Biochemist: The target is ribosomal protein S13 from Bacteroidota, possibly just one domain: MSLRRIILSIKDIQRLTGRSERQSRRILVAVRKKLGKQPRQPVSIQEYCRYTGLHEEDVARYLGIYE

The starting binder is an antibody Fv: VH: QVQLQQSGAEVKKPGESLKISCEASGYNFAYNWLGWVRQMPGKGLEWMGIILPSNSETRYSPPFQGQVTITADRSITTAYLEWSSLKASDTAMYYCARAATVSPSSFFDPWGQGTLVTVSS VL: DIQMTQSPDSLAVSLGERATINCESSQTLYRSTIIGDPLAWYQQKPGQPPKLLISWADDRKSGVPDRFSGSGSGTSFTLTISSLQAEDVAVYYCQQFYSLPLTFGQGTRLEIK

Here is the predicted structure of the unmutated complex.
Amino acid sequence: MSLRRIILSIKDIQRLTGRSERQSRRILVAVRKKLGKQPRQPVSIQEYCRYTGLHEEDVARYLGIYE
Amino acid sequence: QVQLQQSGAEVKKPGESLKISCEASGYNFAYNWLGWVRQMPGKGLEWMGIILPSNSETRYSPPFQGQVTITADRSITTAYLEWSSLKASDTAMYYCARAATVSPSSFFDPWGQGTLVTVSS
Amino acid sequence: DIQMTQSPDSLAVSLGERATINCESSQTLYRSTIIGDPLAWYQQKPGQPPKLLISWADDRKSGVPDRFSGSGSGTSFTLTISSLQAEDVAVYYCQQFYSLPLTFGQGTRLEIK
Repeated sequence: MSLRRIILSIKDIQRLTGRSERQSRRILVAVRKKLGKQPRQPVSIQEYCRYTGLHEEDVARYLGIYE
Repeated sequence: QVQLQQSGAEVKKPGESLKISCEASGYNFAYNWLGWVRQMPGKGLEWMGIILPSNSETRYSPPFQGQVTITADRSITTAYLEWSSLKASDTAMYYCARAATVSPSSFFDPWGQGTLVTVSS
Repeated sequence: DIQMTQSPDSLAVSLGERATINCESSQTLYRSTIIGDPLAWYQQKPGQPPKLLISWADDRKSGVPDRFSGSGSGTSFTLTISSLQAEDVAVYYCQQFYSLPLTFGQGTRLEIK
């Protein structure tokens, strides 16, 4: 399953990082700014990992699990 | 509410086997890493290893590699720490703790209440 | 492996005064300006498990009193208690989560002077 184009929510970032809602929102805004994106534009896993330093494998594992 | 309930204190002799447990509730046990931390009497905290219950992937701190076995049973949301042959130097408090990120390289919240293991002749 | 060294090993501070605990890593914990440095602080009272105070160097956990704050980056980190209370008597640990194996500082014992 490819996760490259999944839109990351505030809740996703909270689960990935253990951050508060406020800090998770700040992170998403900062990543979008680095990418030159508008507030509603999707952020891929690769884009998110580029600017946060998280490993793509860990992020993909979390987001690819549906039960 | 996320809770980690550990098994009770143990008094053992050198050479005996032991398996202590950590029962998790209030979160998705299968998809969150769970770590074990040792605290020897009067000493600091030592990370022993961590497991992802969904696939049983484990990582051990080098001093504990081959010395203990970490396992998990998803059907009862319980992780285990096991010695095949205890030594007196295994006398310590043992904590389980939930990784607060999706990475095995993580900080921990919450922690279990601890299991005191005493190994003496 | 990343060694974590705390200073001082123990300190005594008067009620209402500032307490400062330092933590130094043997290599940089810097990863990203966006996500923060992977450094956590724990409090452990006698007979209790450690409790998380601060993650990502400066992100105070919900429910932790605002007199606790974390700062620093790279190799040098600080836990500050701005006005010491009696219930703050404990051992404090820093922990890096930059890479495996995870490592803790040796602990700092805080007492009331």

Where does it sit?

Structural biologist: On a largely helical surface. The heavy chain (HC) meets L16, T17, G18, Y62 and I65, while the light chain (LC) covers R19, I27 to V31 and Y51 to L54. Numbering is sequential along each chain, and residues without HC or LC are the target's. All structures and binding outcomes here are computed, not measured.

Biochemist: Is complex formation favoured or disfavoured by LC I35G/D58N?

Structural biologist: Favoured, in the prediction, so this becomes the baseline. In CDR-L1, glycine gives up isoleucine's contacts with T17, T52 and L54, but neighbouring LC S32 and LC I34 make new ones with T52. In CDR-L2, LC N58 only grazes Q23, and LC D59 loses its salt bridge to R19. The loop may settle better, though neither edit can be credited alone.

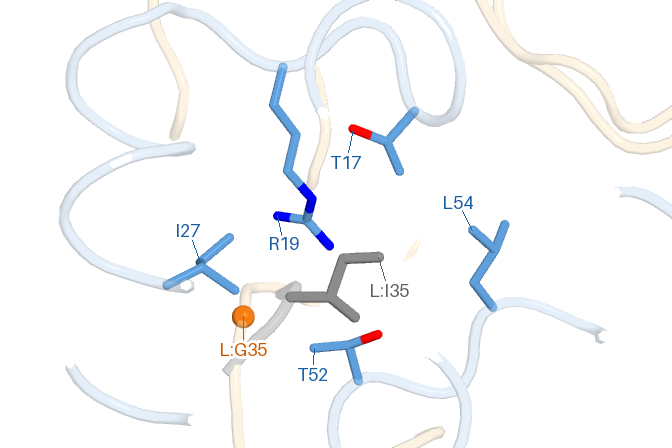
LC I35G near T17, R19, I27, T52 and L54, with the old side chain gray, the new orange and target residues blue. In every panel, a dashed line is a polar contact in that particular model; the text counts only contacts that most of the models share.

Biochemist: After HC T101I/S103Y, does the binder attach better?

Structural biologist: No, it is predicted to attach far less well, with no reliable placement. In the baseline's CDR-H3, HC T101 rests against T17 and HC S103 hydrogen-bonds to target D58. Larger side chains may crowd the loop, but either edit could be responsible.

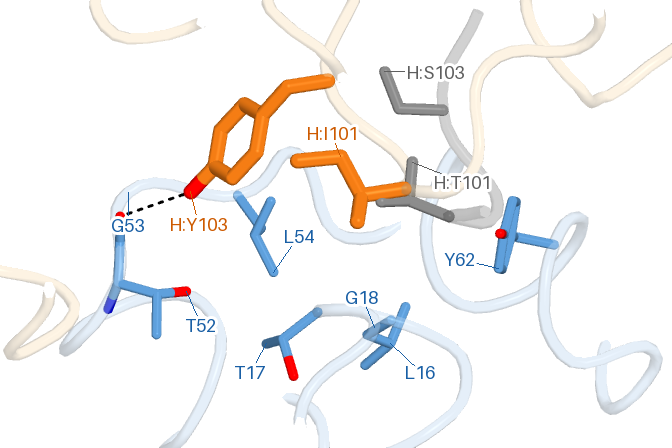
HC T101I/S103Y with target L16, T17, L54 and Y62.

Biochemist: Does LC S32G/G36L improve recognition?

Structural biologist: No, predicted recognition worsens sharply. Glycine cannot make serine's hydrogen bonds to the backbone of Y51 and T52. The new leucine reaches I27 and T52, but LC I34 loses I27 and V31, so it may be displacing a useful neighbour.

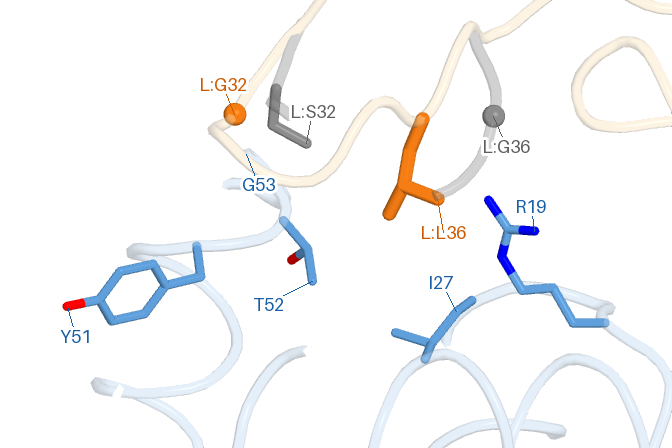
LC S32G/G36L with target I27, Y51, T52 and G53.

Biochemist: How would you tag LC I34P: better, worse or tie?

Structural biologist: Much worse, as modelled. Isoleucine nestles among I27, A30, V31, K34, Y51 and T52, and proline keeps only I27 and A30. The binder shifts, breaking the backbone hydrogen bond between HC A100 and G18. Proline probably underfills this greasy patch and constrains the loop.

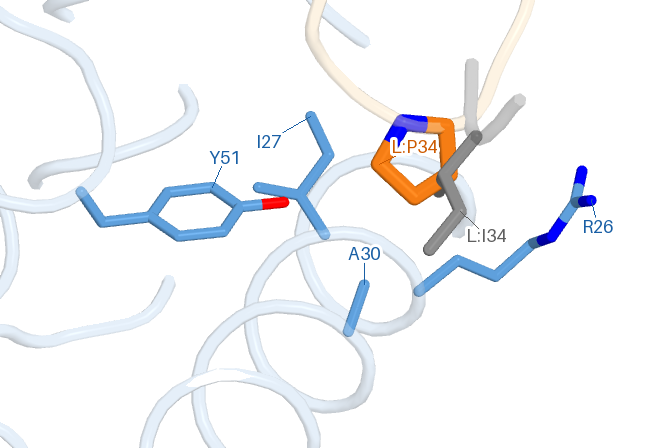
LC I34P with target R26, I27, A30 and Y51, the old binder overlaid on the new pose.

Biochemist: Weaker or stronger with LC N58K?

Structural biologist: Predicted to be far weaker, and the complex has no dependable geometry. The asparagine only brushes Q23, so lost contacts don't explain it.

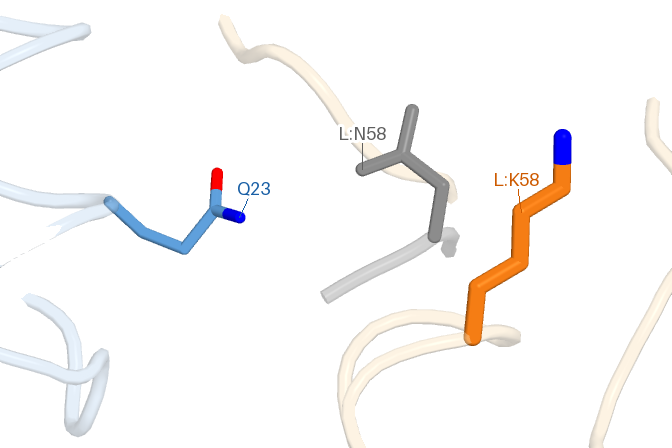
LC N58K beside target Q23.

Biochemist: Do HC Y31L and LC I34V together favour the complex?

Structural biologist: Predicted formation is about unchanged, so the baseline stays. In CDR-H1, HC 31 trades a backbone hydrogen bond to R15 for contact with Y62. Valine at LC 34 retains most of isoleucine's neighbours and adds a backbone bond to Y51. A smaller branched hydrophobe seems tolerable, although the edits could offset each other.

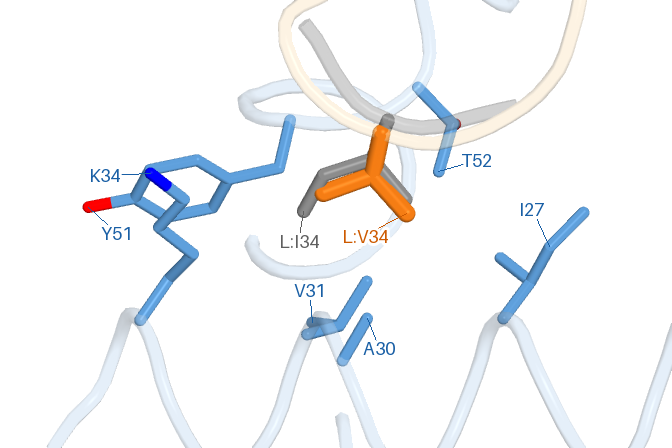
LC I34V among target I27, A30, V31, K34, Y51 and T52.

Biochemist: Does the binder attach better with HC V102F?

Structural biologist: No, far less well in the model. Phenylalanine keeps valine's contacts with L16 and Y62 and exchanges target D58 for L54. But the binder moves, losing hydrogen bonds from HC N32 to R15 and HC A100 to G18. The ring is probably too bulky.

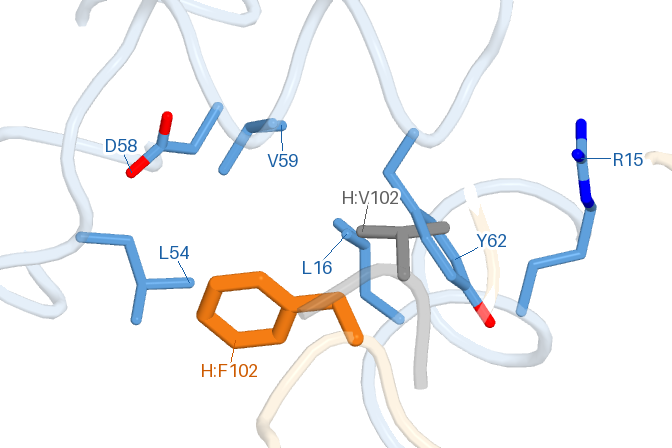
HC V102F with target R15, L16, L54 and Y62.

Biochemist: Does LC D59N improve recognition?

Structural biologist: No, computed recognition drops steeply, leaving the placement uncertain. The aspartate hydrogen-bonds to S20 and lies against Q23. Asparagine is nearly the same size, which suggests that the charge, or the carboxylate's ability to accept hydrogen bonds, matters beside R19.

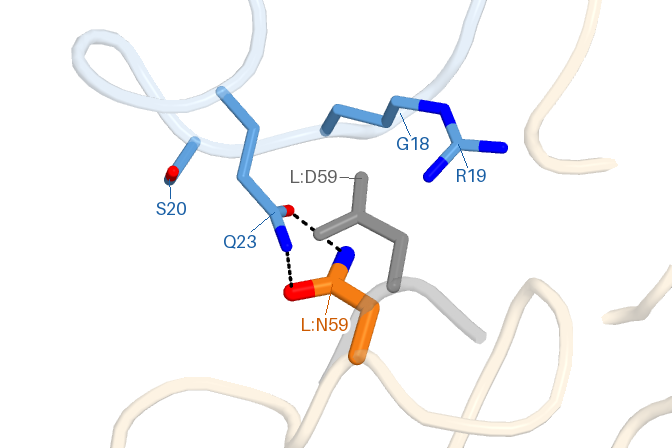
LC D59N with target G18, R19, S20 and Q23.

Biochemist: Better, worse or tie for HC F107L with LC R31Q?

Structural biologist: Far worse by prediction, with no trustworthy arrangement. The baseline's phenylalanine covers G18, and its arginine lies along G53 and H55. Losing either the flat ring or the long charged side chain could be the cause.

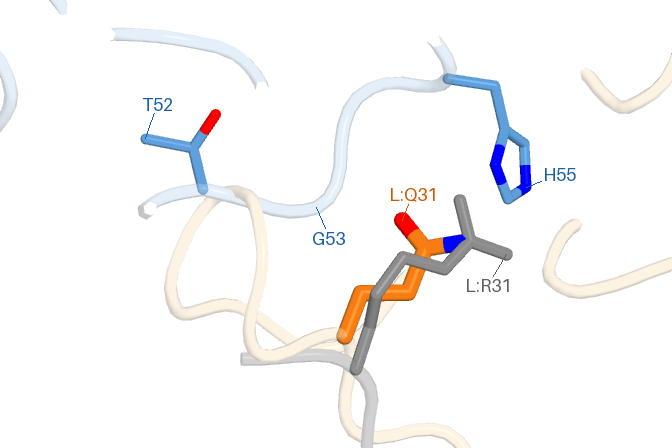
LC R31Q near target T52, G53 and H55, the variant overlaid on the earlier pose.

Biochemist: Weaker or stronger with HC S54V/V102I/S103L plus LC G35V?

Structural biologist: Stronger, as predicted, making this the baseline. HC I102 moves its backbone hydrogen bond from L16 to R15 and touches R15, L16, Y62 and L63. HC 103 exchanges its bond to target D58 for nonpolar contact with L16 and Y62. LC V35 meets Y48 and makes a backbone bond to R19, while HC V54, in CDR-H2, just skims I65.

The binder repositions, giving up contacts with G18 but bringing HC W33 onto Y62 and HC Y31 onto I65 and Y66. Broader hydrophobic burial plausibly helps, though no edit is isolated.

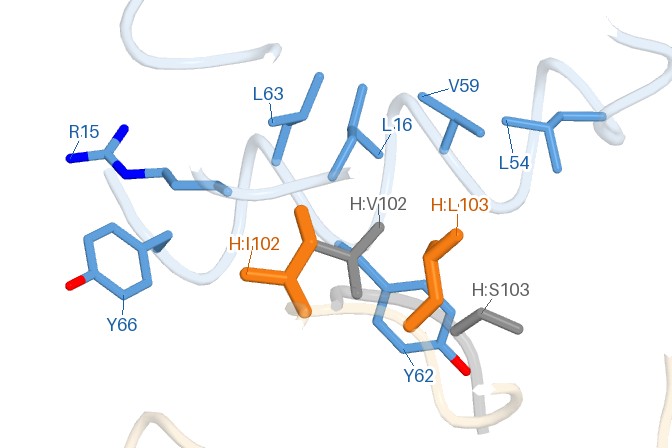
HC V102I/S103L with target R15, L16, Y62, L63 and Y66.

Biochemist: Is the complex favoured or disfavoured by HC I102F?

Structural biologist: Disfavoured, in the model. The bond to R15 survives, but the ring meets Y66 and abandons L16, Y62 and L63. Both phenylalanine candidates suggest this position suits a compact, branched side chain.

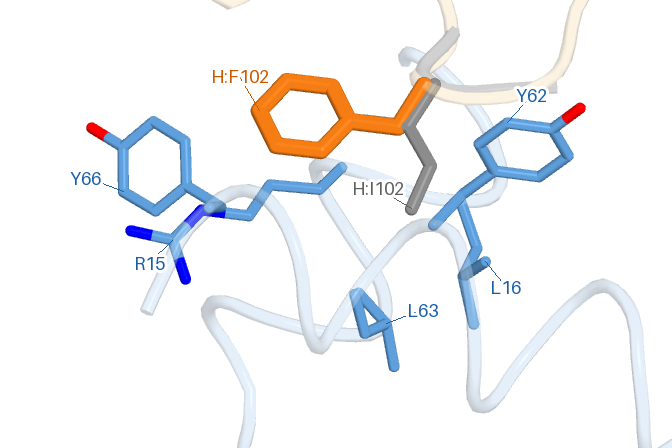
HC I102F with target R15, L16, Y62, L63 and Y66.

Biochemist: Does HC W33Y make it attach better?

Structural biologist: No, it is expected to attach less well. Tryptophan lies against Y62, whereas tyrosine hardly reaches R61. HC E57 also loses its hydrogen bond to Y62, so the larger ring may help organise that corner.

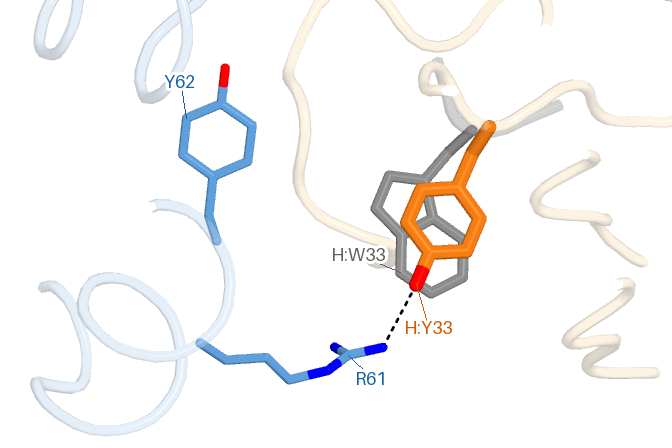
HC W33Y with target R61 and Y62.

Biochemist: Is recognition improved by LC R31Y?

Structural biologist: No, modelled recognition worsens. Arginine hydrogen-bonds to the G53 backbone and leans on L54, while tyrosine finds no lasting contact. A flexible hydrogen-bond donor probably reaches this loop more easily than a rigid ring.

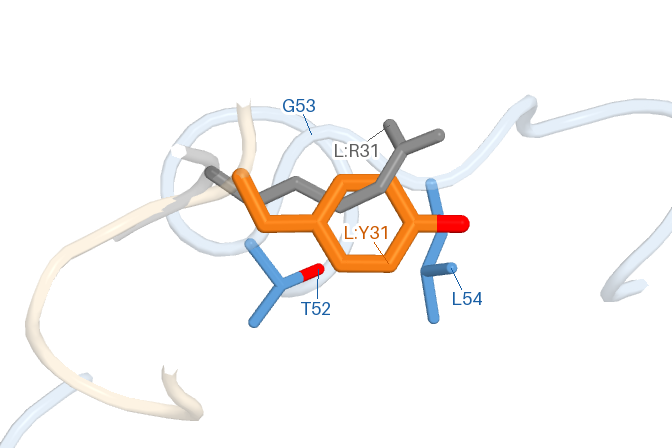
LC R31Y with target T52, G53 and L54.

Biochemist: Which tag goes to HC I102L with LC I34T/V35L/D59S?

Structural biologist: Worse, on the prediction. HC L102 loses L16, Y62 and L63. LC T34 gains hydrogen bonds to K34 and Y51 but leaves I27, A30 and V31. LC L35 swaps Y48 for I27, T52 and L54, and LC S59 bonds to Q23 in place of the R19 salt bridge this baseline has. The new polar bonds apparently don't repay the losses, but the blame can't be divided.

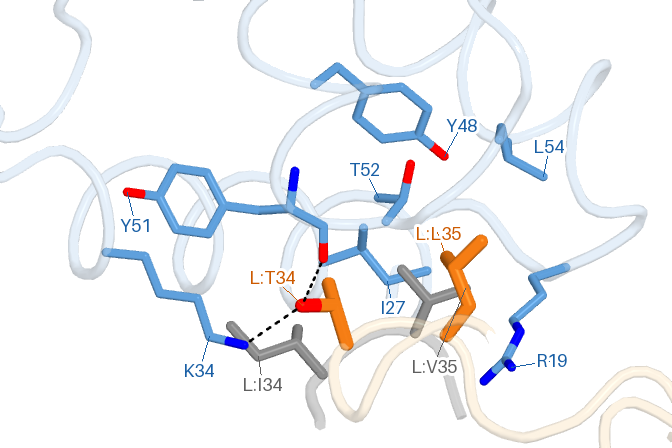
LC I34T/V35L with target I27, K34, Y48, Y51 and T52.

Biochemist: Weaker or stronger with LC N58K on this baseline?

Structural biologist: Stronger in the prediction, and it is carried forward. Neither side chain holds a steady target contact, and a new hydrogen bond from LC S32 to Y51 is too remote to explain the gain clearly. This edit fared far worse earlier, so its effect seems to depend on the surrounding design.

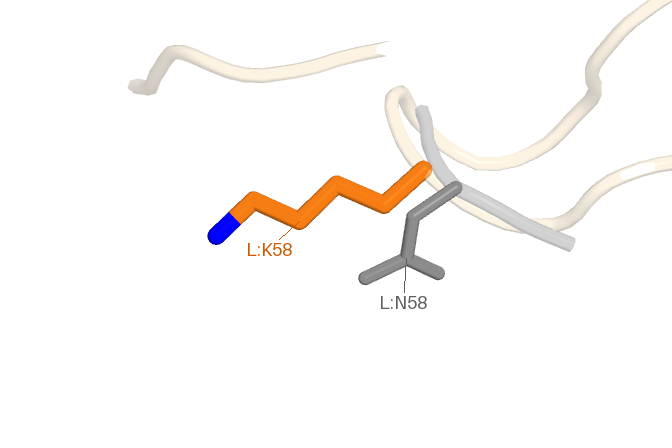
LC N58K, with no target residue near enough to draw.

Biochemist: Which design is best overall?

Structural biologist: That candidate, carrying HC S54V/V102I/S103L and LC I35V/D58K relative to the start. It is predicted to bind far better than the original, with a confidently modelled interface: VH: QVQLQQSGAEVKKPGESLKISCEASGYNFAYNWLGWVRQMPGKGLEWMGIILPVNSETRYSPPFQGQVTITADRSITTAYLEWSSLKASDTAMYYCARAATILPSSFFDPWGQGTLVTVSS VL: DIQMTQSPDSLAVSLGERATINCESSQTLYRSTIVGDPLAWYQQKPGQPPKLLISWAKDRKSGVPDRFSGSGSGTSFTLTISSLQAEDVAVYYCQQFYSLPLTFGQGTRLEIK

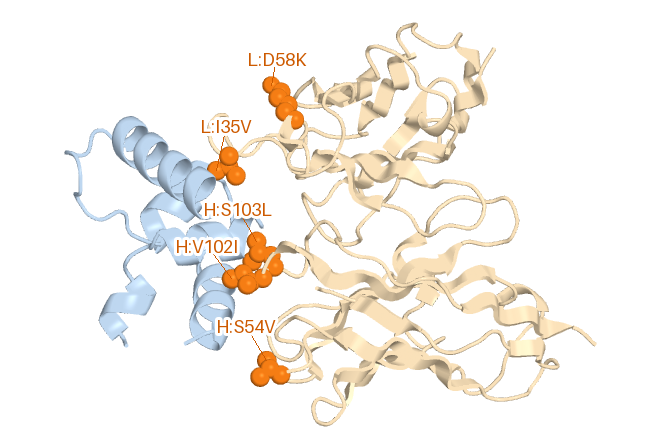
The final complex, target pale blue and binder pale orange, with side chains that differ from the start as orange spheres.

Biochemist: So what does this target want from a binder?

Structural biologist: The predictions favour filling two hydrophobic patches. Around L16, Y62 and L63, they favour isoleucine at HC 102, leucine at HC 103 and tryptophan at HC 33. Around I27, A30, V31 and Y51, they favour isoleucine or perhaps valine at LC 34, with LC V35 alongside on Y48.

Polar anchors border these patches: LC R31 at the G53 backbone, LC S32 at Y51, LC D59 at R19 and HC E57 at R61 and Y62. The predictions argue against phenylalanine at HC 102, tyrosine at HC 33 or LC 31, proline at LC 34 and removing the charge at LC 59. They favour lysine at LC 58 only in the later background.